# Redesigning a minibinder against the flagellar chaperone FliS

The target is the flagellar secretion chaperone FliS from Piscirickettsiaceae.

Target sequence: MGYAMQKQAQQYQNHFLETSVSEATPYKLVALLYENGIKHMKLMRLMIERKQIAAKTEQANRVTSILYGLKAGLDMELGGDVAANLDALYNYIIKQVLTASLNNDLVVLDEALGLLQDLQEAWSLMPESYQRLTAAEIKARQQVK

Starting binder sequence: MSPSELSSRPDRLIFAAIYAMVALSAAQGGRFAMTEEEFREFVRKVEERTGEKPSEEMLRELRRMVFGER

The two are predicted to dock like this:
Amino acid sequence: MGYAMQKQAQQYQNHFLETSVSEATPYKLVALLYENGIKHMKLMRLMIERKQIAAKTEQANRVTSILYGLKAGLDMELGGDVAANLDALYNYIIKQVLTASLNNDLVVLDEALGLLQDLQEAWSLMPESYQRLTAAEIKARQQVK
Amino acid sequence: MSPSELSSRPDRLIFAAIYAMVALSAAQGGRFAMTEEEFREFVRKVEERTGEKPSEEMLRELRRMVFGER
């Protein structure tokens, strides 16, 4: 039976997101949310261009669900100015996505897309050593000071 | 107060990343913990990506947020 990754490589490729999310580091979880939010905004953009109203609305709903998930992780656990600022940025992105959906406005959508891409780009610059940290390892660093 | 309010692209990227890191770290019961070497590597990667250096003001603010007020 080789490693689970080798034997299940075909299943892994077909169901990558489910396996990756269940085993993901804290870094990877956020990275996947950004990646999927961007994907659905790009699909939303395409659906507006094609005048596919129902499909556009479905994509907008997926984007906002992802952003609400990011917000839920912030508001309950942080407090303080940093959490408030990031929450406000996520709220702004949600507002712009909903406005773009209501008005079929690609300019507003592209602004929202750019903001989320900035977050993703910045996140991707984390050093590889940090990207591999587990939640327990991050917590251990906080206790050493 | 958002990353989009910062004047330069490297400053904006650093601020966005640190906000996300602080949020994630606080969700796990404490402030963000990054080593000095990791901090320098992150800043270097931002410089490489943008072709510009972050301002000294932004770096000082980021250090305060990442390493605390001490």

All structures and binding outcomes here are computational predictions, and none has been measured.

## Trial 1: Ala17 to Ile and Glu41 to Arg

Changing the binder's Ala17 to Ile and Glu41 to Arg reduces predicted binding, so the starting design remains the parent. Ala17, in helix 2, rests against target Ala122, while Glu41, in helix 3, lies against target Pro127. The variant cannot be placed reliably on FliS. A branched isoleucine may crowd the close approach between helices, but either replacement could be responsible.

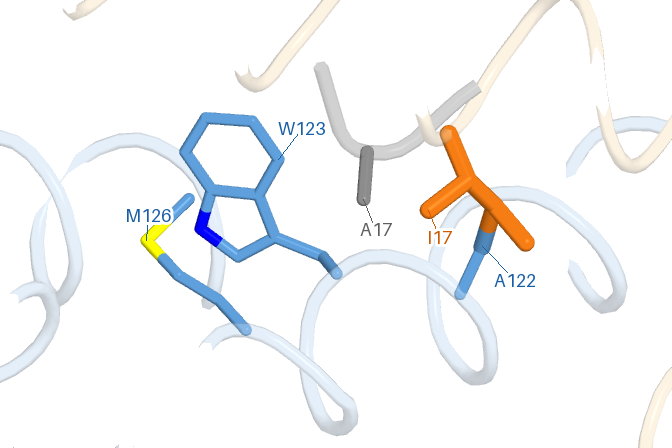
Ala17 to Ile, with the old side chain in gray, the new one in orange, and target Ala122, Trp123 and Met126 in blue. These views use one predicted model apiece and draw its polar contacts as dashes; some don't hold up in repeat predictions, and the text doesn't count them.

## Trial 2: Ala33 to Leu

Ala33 to Leu leaves predicted binding essentially unchanged and is not kept. Both residues sit in a binder loop against target Arg141 and Gln142, but the backbone hydrogen bond to Arg141 disappears with leucine, as do some contacts elsewhere. Extra hydrocarbon seems to offer little beside these polar side chains.

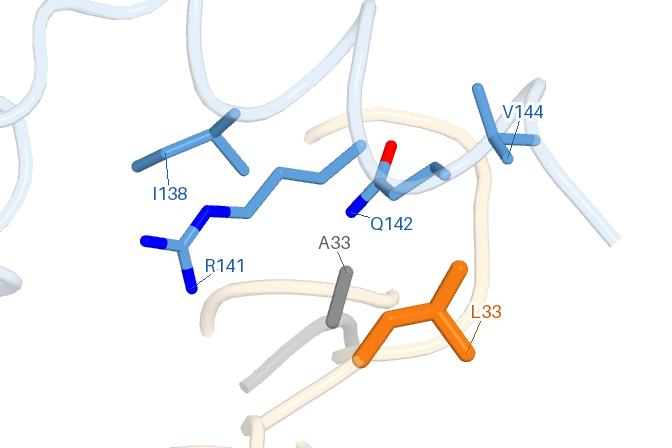
Ala33 to Leu, beside target Ile138, Arg141 and Gln142.

## Trial 3: Ala23 to Pro

With Ala23 to Pro, predicted affinity stays about level, and the parent stands. Proline touches target Leu74 just as alanine does, with minor rearrangements of packing elsewhere. Proline usually strains a helix because it lacks an amide hydrogen, yet the model tolerates it at this point in helix 2.

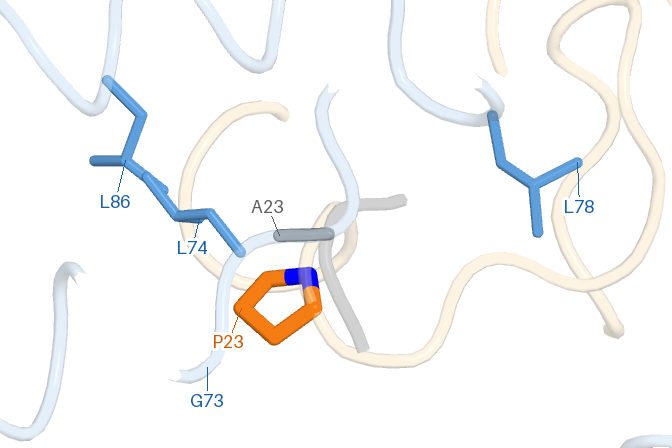
Ala23 to Pro, with target Leu74, Leu78 and Leu86.

## Trial 4: Leu24 to Arg and Glu41 to Lys

Leu24 to Arg together with Glu41 to Lys gives a predicted loss, and both are dropped. In the parent, Leu24 reaches from helix 2 to target Pro26 and Trp123, and Glu41 meets target Pro127. No convincing bound arrangement emerges for the variant. Putting a charge against the nonpolar rings beside position 24 is a plausible cost, though it cannot be separated from the charge reversal at 41.

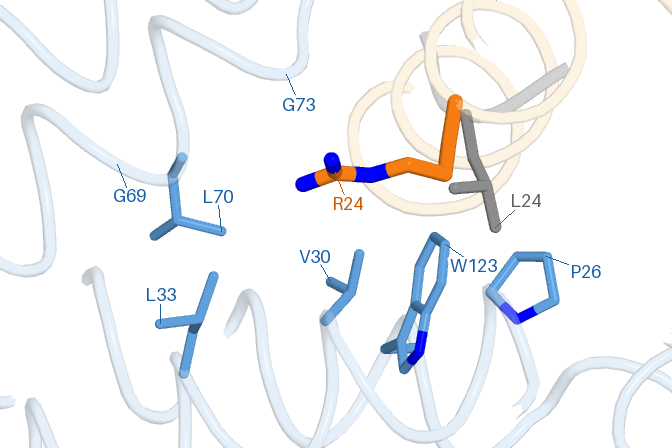
Leu24 to Arg, with target Pro26, Val30, Leu70 and Trp123.

## Trial 5: Ala16 to Arg

Ala16 to Arg makes no appreciable difference to predicted binding, so alanine stays. This helix 2 position gives up its contact with target Leu119 and forms a salt bridge to target Asp118. Meanwhile binder Arg12 loses its own bridge to that aspartate, which suggests that one arginine merely takes over from another.

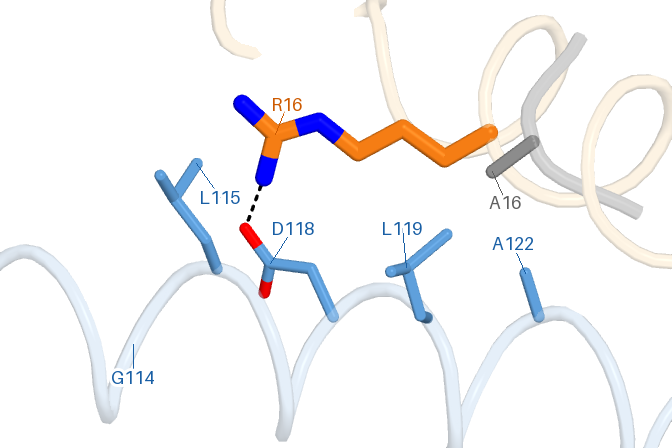
Ala16 to Arg, near target Asp118, Leu119 and Ala122.

## Trial 6: Lys45 to Tyr

When Lys45 goes to Tyr, predicted affinity decreases, and the parent is retained. From helix 3, the lysine lies along target Leu125 and donates a hydrogen bond to the backbone of target Met126. A rigid ring may be unable to do both, although the modelled complex is too uncertain to show where tyrosine goes.

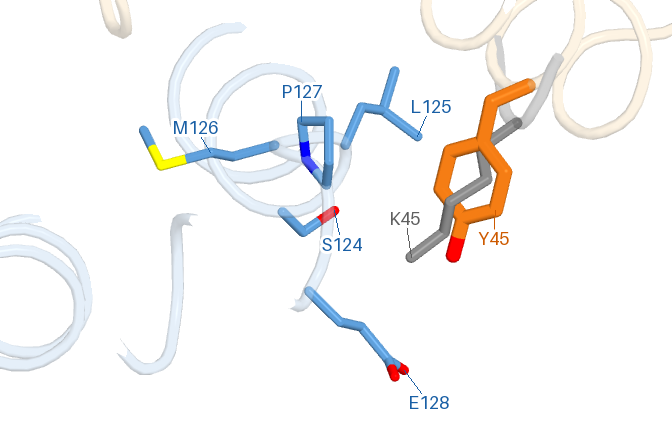
Lys45 to Tyr, alongside target Leu125, Met126 and Pro127.

## Trial 7: Ala20 to Leu and Glu41 to Asp

Ala20 to Leu with Glu41 to Asp brings a large predicted gain, and both enter the new parent. In the middle of helix 2, alanine touches only target Trp123, whereas leucine also reaches target Leu86, Leu119 and Ala122. It appears to fill a hydrophobic pocket between target helices.

The shorter Asp41 lets go of target Pro127 and finds no stable partner. The whole binder also shifts, bringing its Leu13 onto target Leu125 and breaking the bridge from its Arg12 to target Asp118. Pocket filling is the likelier explanation, but this trial does not separate the replacements.

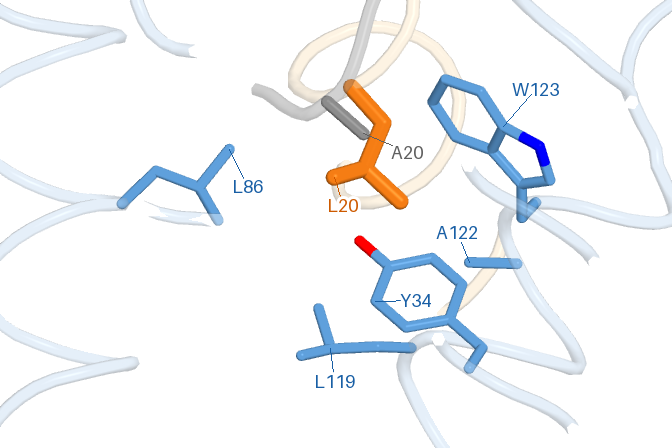
Ala20 to Leu, among target Leu86, Leu119, Ala122 and Trp123.

## Trial 8: Leu20 to Tyr and Ala26 to Gly

Combining Leu20 to Tyr with Ala26 to Gly sharply reduces predicted binding, and neither is kept. The parent has Leu20 in the pocket and Ala26 against target Leu78, but the variant has no dependable placement. Tyrosine may be too bulky or polar for the pocket, while glycine removes a contacting methyl group and could loosen helix 2.

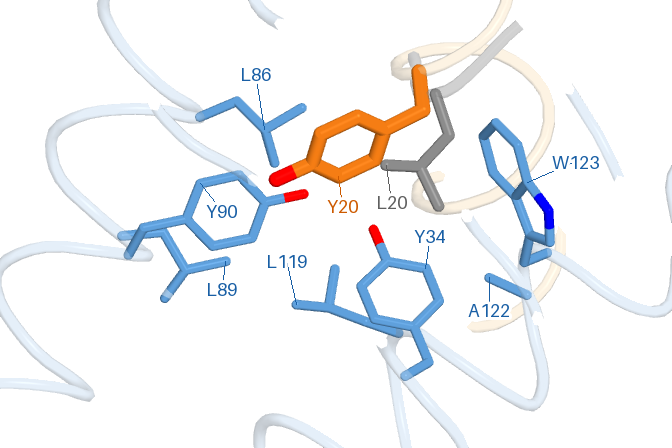
Leu20 to Tyr, laid onto the parent's pose, with target Tyr34, Leu86, Leu119 and Trp123.

## Trial 9: Ala27 to Asn

Ala27 to Asn produces a predicted loss and is discarded. Near the end of helix 2, alanine only grazes target Gly73 and Asp75. Asparagine hydrogen bonds to their backbone and contacts target Leu74, while binder Ala33 loses its packing against target Gln142 and Gln143. The contacts do not readily explain the loss; perhaps the new bonds fail to repay the cost of stripping water from the amide.

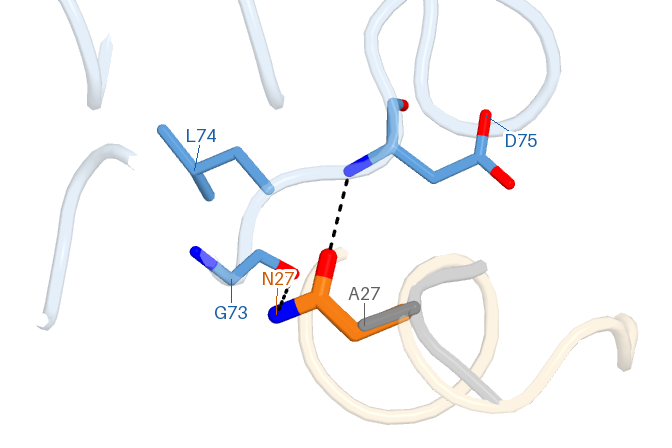
Ala27 to Asn, beside target Gly73, Leu74 and Asp75.

## Trial 10: Leu20 to Phe

With Leu20 to Phe, predicted affinity decreases steeply, so leucine stays. Its packing among target Leu86, Leu119, Ala122 and Trp123 gives way to a poorly defined complex. Phenylalanine is hydrophobic and lacks tyrosine's hydroxyl, so the size and flat shape of the ring are the probable problem.

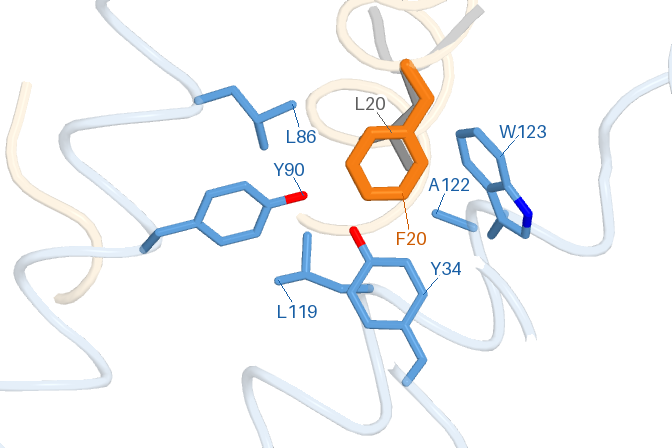
Leu20 to Phe, with target Leu86, Tyr90, Leu119 and Trp123.

## Trial 11: Ala16 to Leu

Ala16 to Leu improves predicted binding and is carried forward. In this parent, alanine just brushes target Ala122, while leucine lies against target Asp118, Leu119 and Ala122. One helical turn from binder Leu20, it plausibly extends the same hydrophobic patch. Arginine brought no gain here in the starting design, hinting that nonpolar bulk matters more than length.

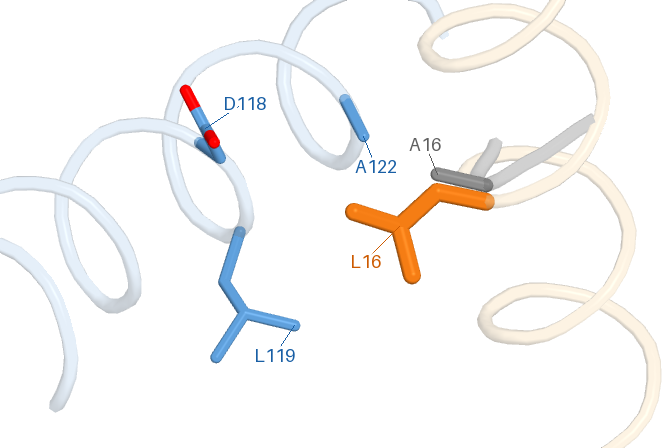
Ala16 to Leu, next to target Asp118, Leu119 and Ala122.

## Trial 12: Leu13 to Ile

Leu13 to Ile yields a predicted gain and joins the parent. Early in helix 2, the side chain keeps target Glu121 and Ala122 as neighbours but trades Leu125 for Asp118. Binder Pro3 regains target Leu89, while binder Leu16 leaves target Ala122 and binder Ala33 loses its hydrogen bond to target Arg141. The isomers are the same size, so the branching may seat the helix better, but these mixed changes give no clear cause.

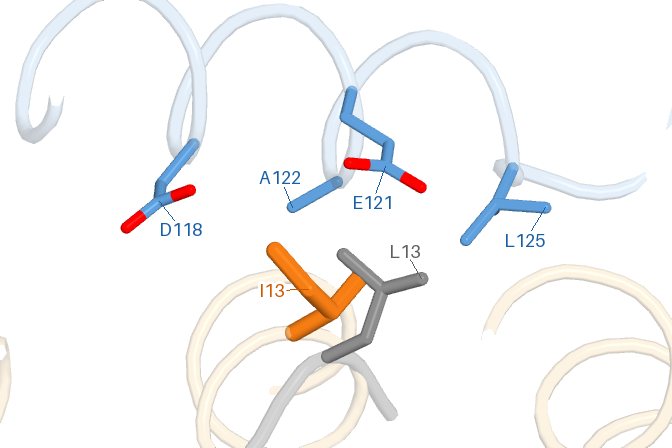
Leu13 to Ile, with target Asp118, Glu121, Ala122 and Leu125.

## Trial 13: Ser25 to Phe

On changing Ser25 to Phe, predicted affinity increases, and this variant becomes the parent. The serine in helix 2 hydrogen bonds to target Tyr130. Phenylalanine gives up that bond and nestles among target Tyr130, Leu133, Ile138 and Arg141, and binder Met21 now reaches Tyr130 too. Covering this largely nonpolar surface is apparently worth more than the hydrogen bond.

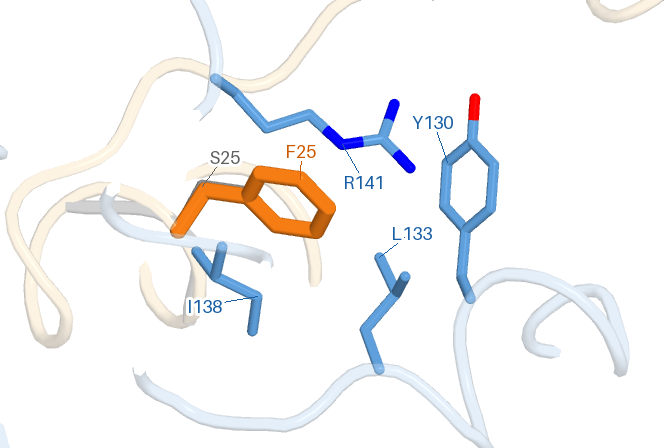
Ser25 to Phe, among target Tyr130, Leu133, Ile138 and Arg141.

## Trial 14: Leu20 to Ala

Returning Leu20 to Ala reduces predicted binding, and the parent keeps leucine. Alanine still touches target Trp123 but falls short of Leu86, Leu119 and Ala122. Because binder Asp41 remains, this isolates a contribution from leucine and supports the pocket-filling reading of trial 7.

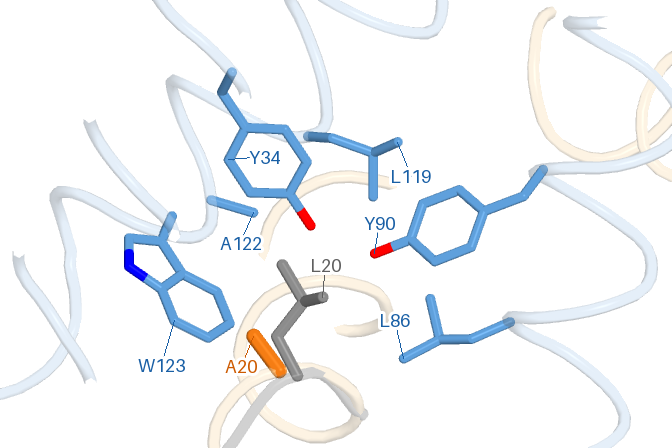
Leu20 to Ala, with target Leu86, Leu119, Ala122 and Trp123.

## Trial 15: Tyr19 to Gln and Gln28 to Pro

Tyr19 to Gln paired with Gln28 to Pro causes a large predicted loss and is not adopted. Tyr19 lies across target Val82, Asn85 and Leu86 and hydrogen bonds to Asn85, whereas glutamine keeps only Val82 and Leu86. At the end of helix 2, position 28 moves from target Pro26 and Ile138 to Leu78 and Gln142. The binder shifts, and its Val46 parts from target Leu125. Either the missing ring or the proline could be behind this.

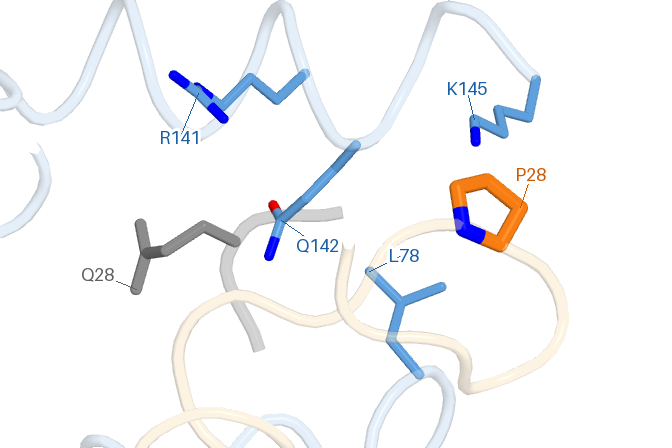
Gln28 to Pro, with the parent laid onto the new pose, near target Leu78, Arg141 and Gln142.

## Trial 16: Tyr19 to Ser and Gln28 to Pro

With Tyr19 to Ser and Gln28 to Pro, predicted binding is reduced, and the parent stands. Serine retains only target Leu86, and proline again meets target Leu78 and Gln142. The binder shifts, its Leu24 coming away from target Met126 and Ile138. The loss is milder than with glutamine despite sparser packing at 19, so those contacts alone cannot explain the ranking. Both trials include Pro28, leaving the tyrosine's own share unresolved.

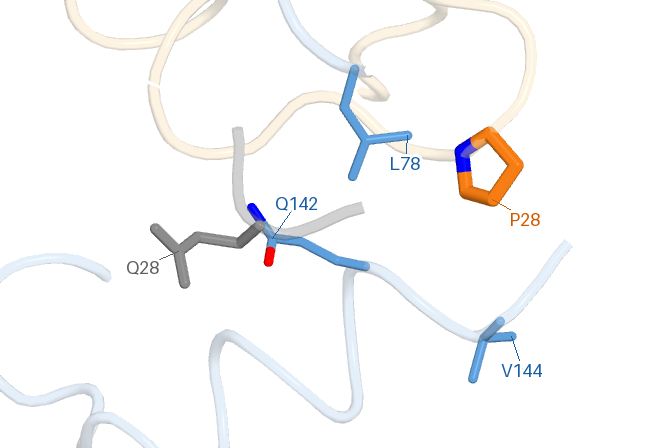
Gln28 to Pro, with the parent laid onto the new pose, near target Leu78, Gln142 and Val144.

## The final design and what FliS wants

The best design comes from trial 13 and shows a large predicted gain over the start, with a confidently modelled interface. It carries Leu13 to Ile, Ala16 to Leu, Ala20 to Leu, Ser25 to Phe and Glu41 to Asp.

Final binder sequence: MSPSELSSRPDRIIFLAIYLMVALFAAQGGRFAMTEEEFRDFVRKVEERTGEKPSEEMLRELRRMVFGER

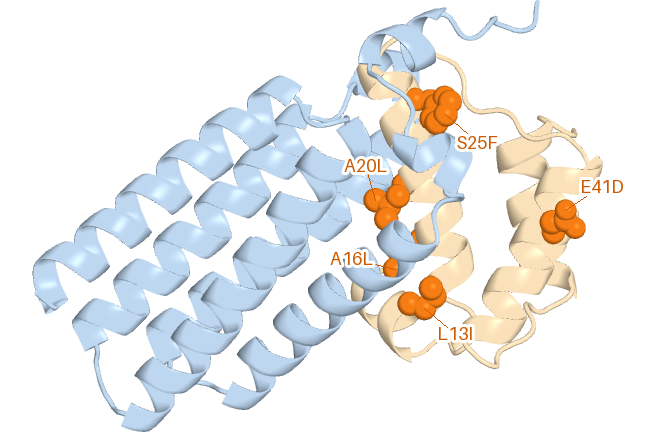
The final complex, with the target in pale blue, the binder in pale orange and the side chains that differ from the start as orange spheres.

The predictions favor a closely fitted hydrophobic face on binder helix 2. At its centre, position 20 wants a medium aliphatic side chain, leucine, among target Leu86, Leu119, Ala122 and Trp123. Isoleucine at 13 and leucine at 16 suit the target helix around Asp118, and an aromatic ring at 25 suits the patch formed by target Tyr130, Leu133 and Ile138. The favored design also keeps Ala17, Tyr19, Leu24, Ala26 and Gln28, though these are tested only in paired replacements. From helix 3, its Phe42, Val46 and Arg49 cover target Leu125.

The predictions argue against alanine or an aromatic ring at 20, asparagine at 27 and tyrosine at 45, and less certainly against a charge at 24 or proline at 28. The new salt bridge and hydrogen bonds from positions 16 and 27 bring no predicted gain, while nonpolar side chains matched to the available space do.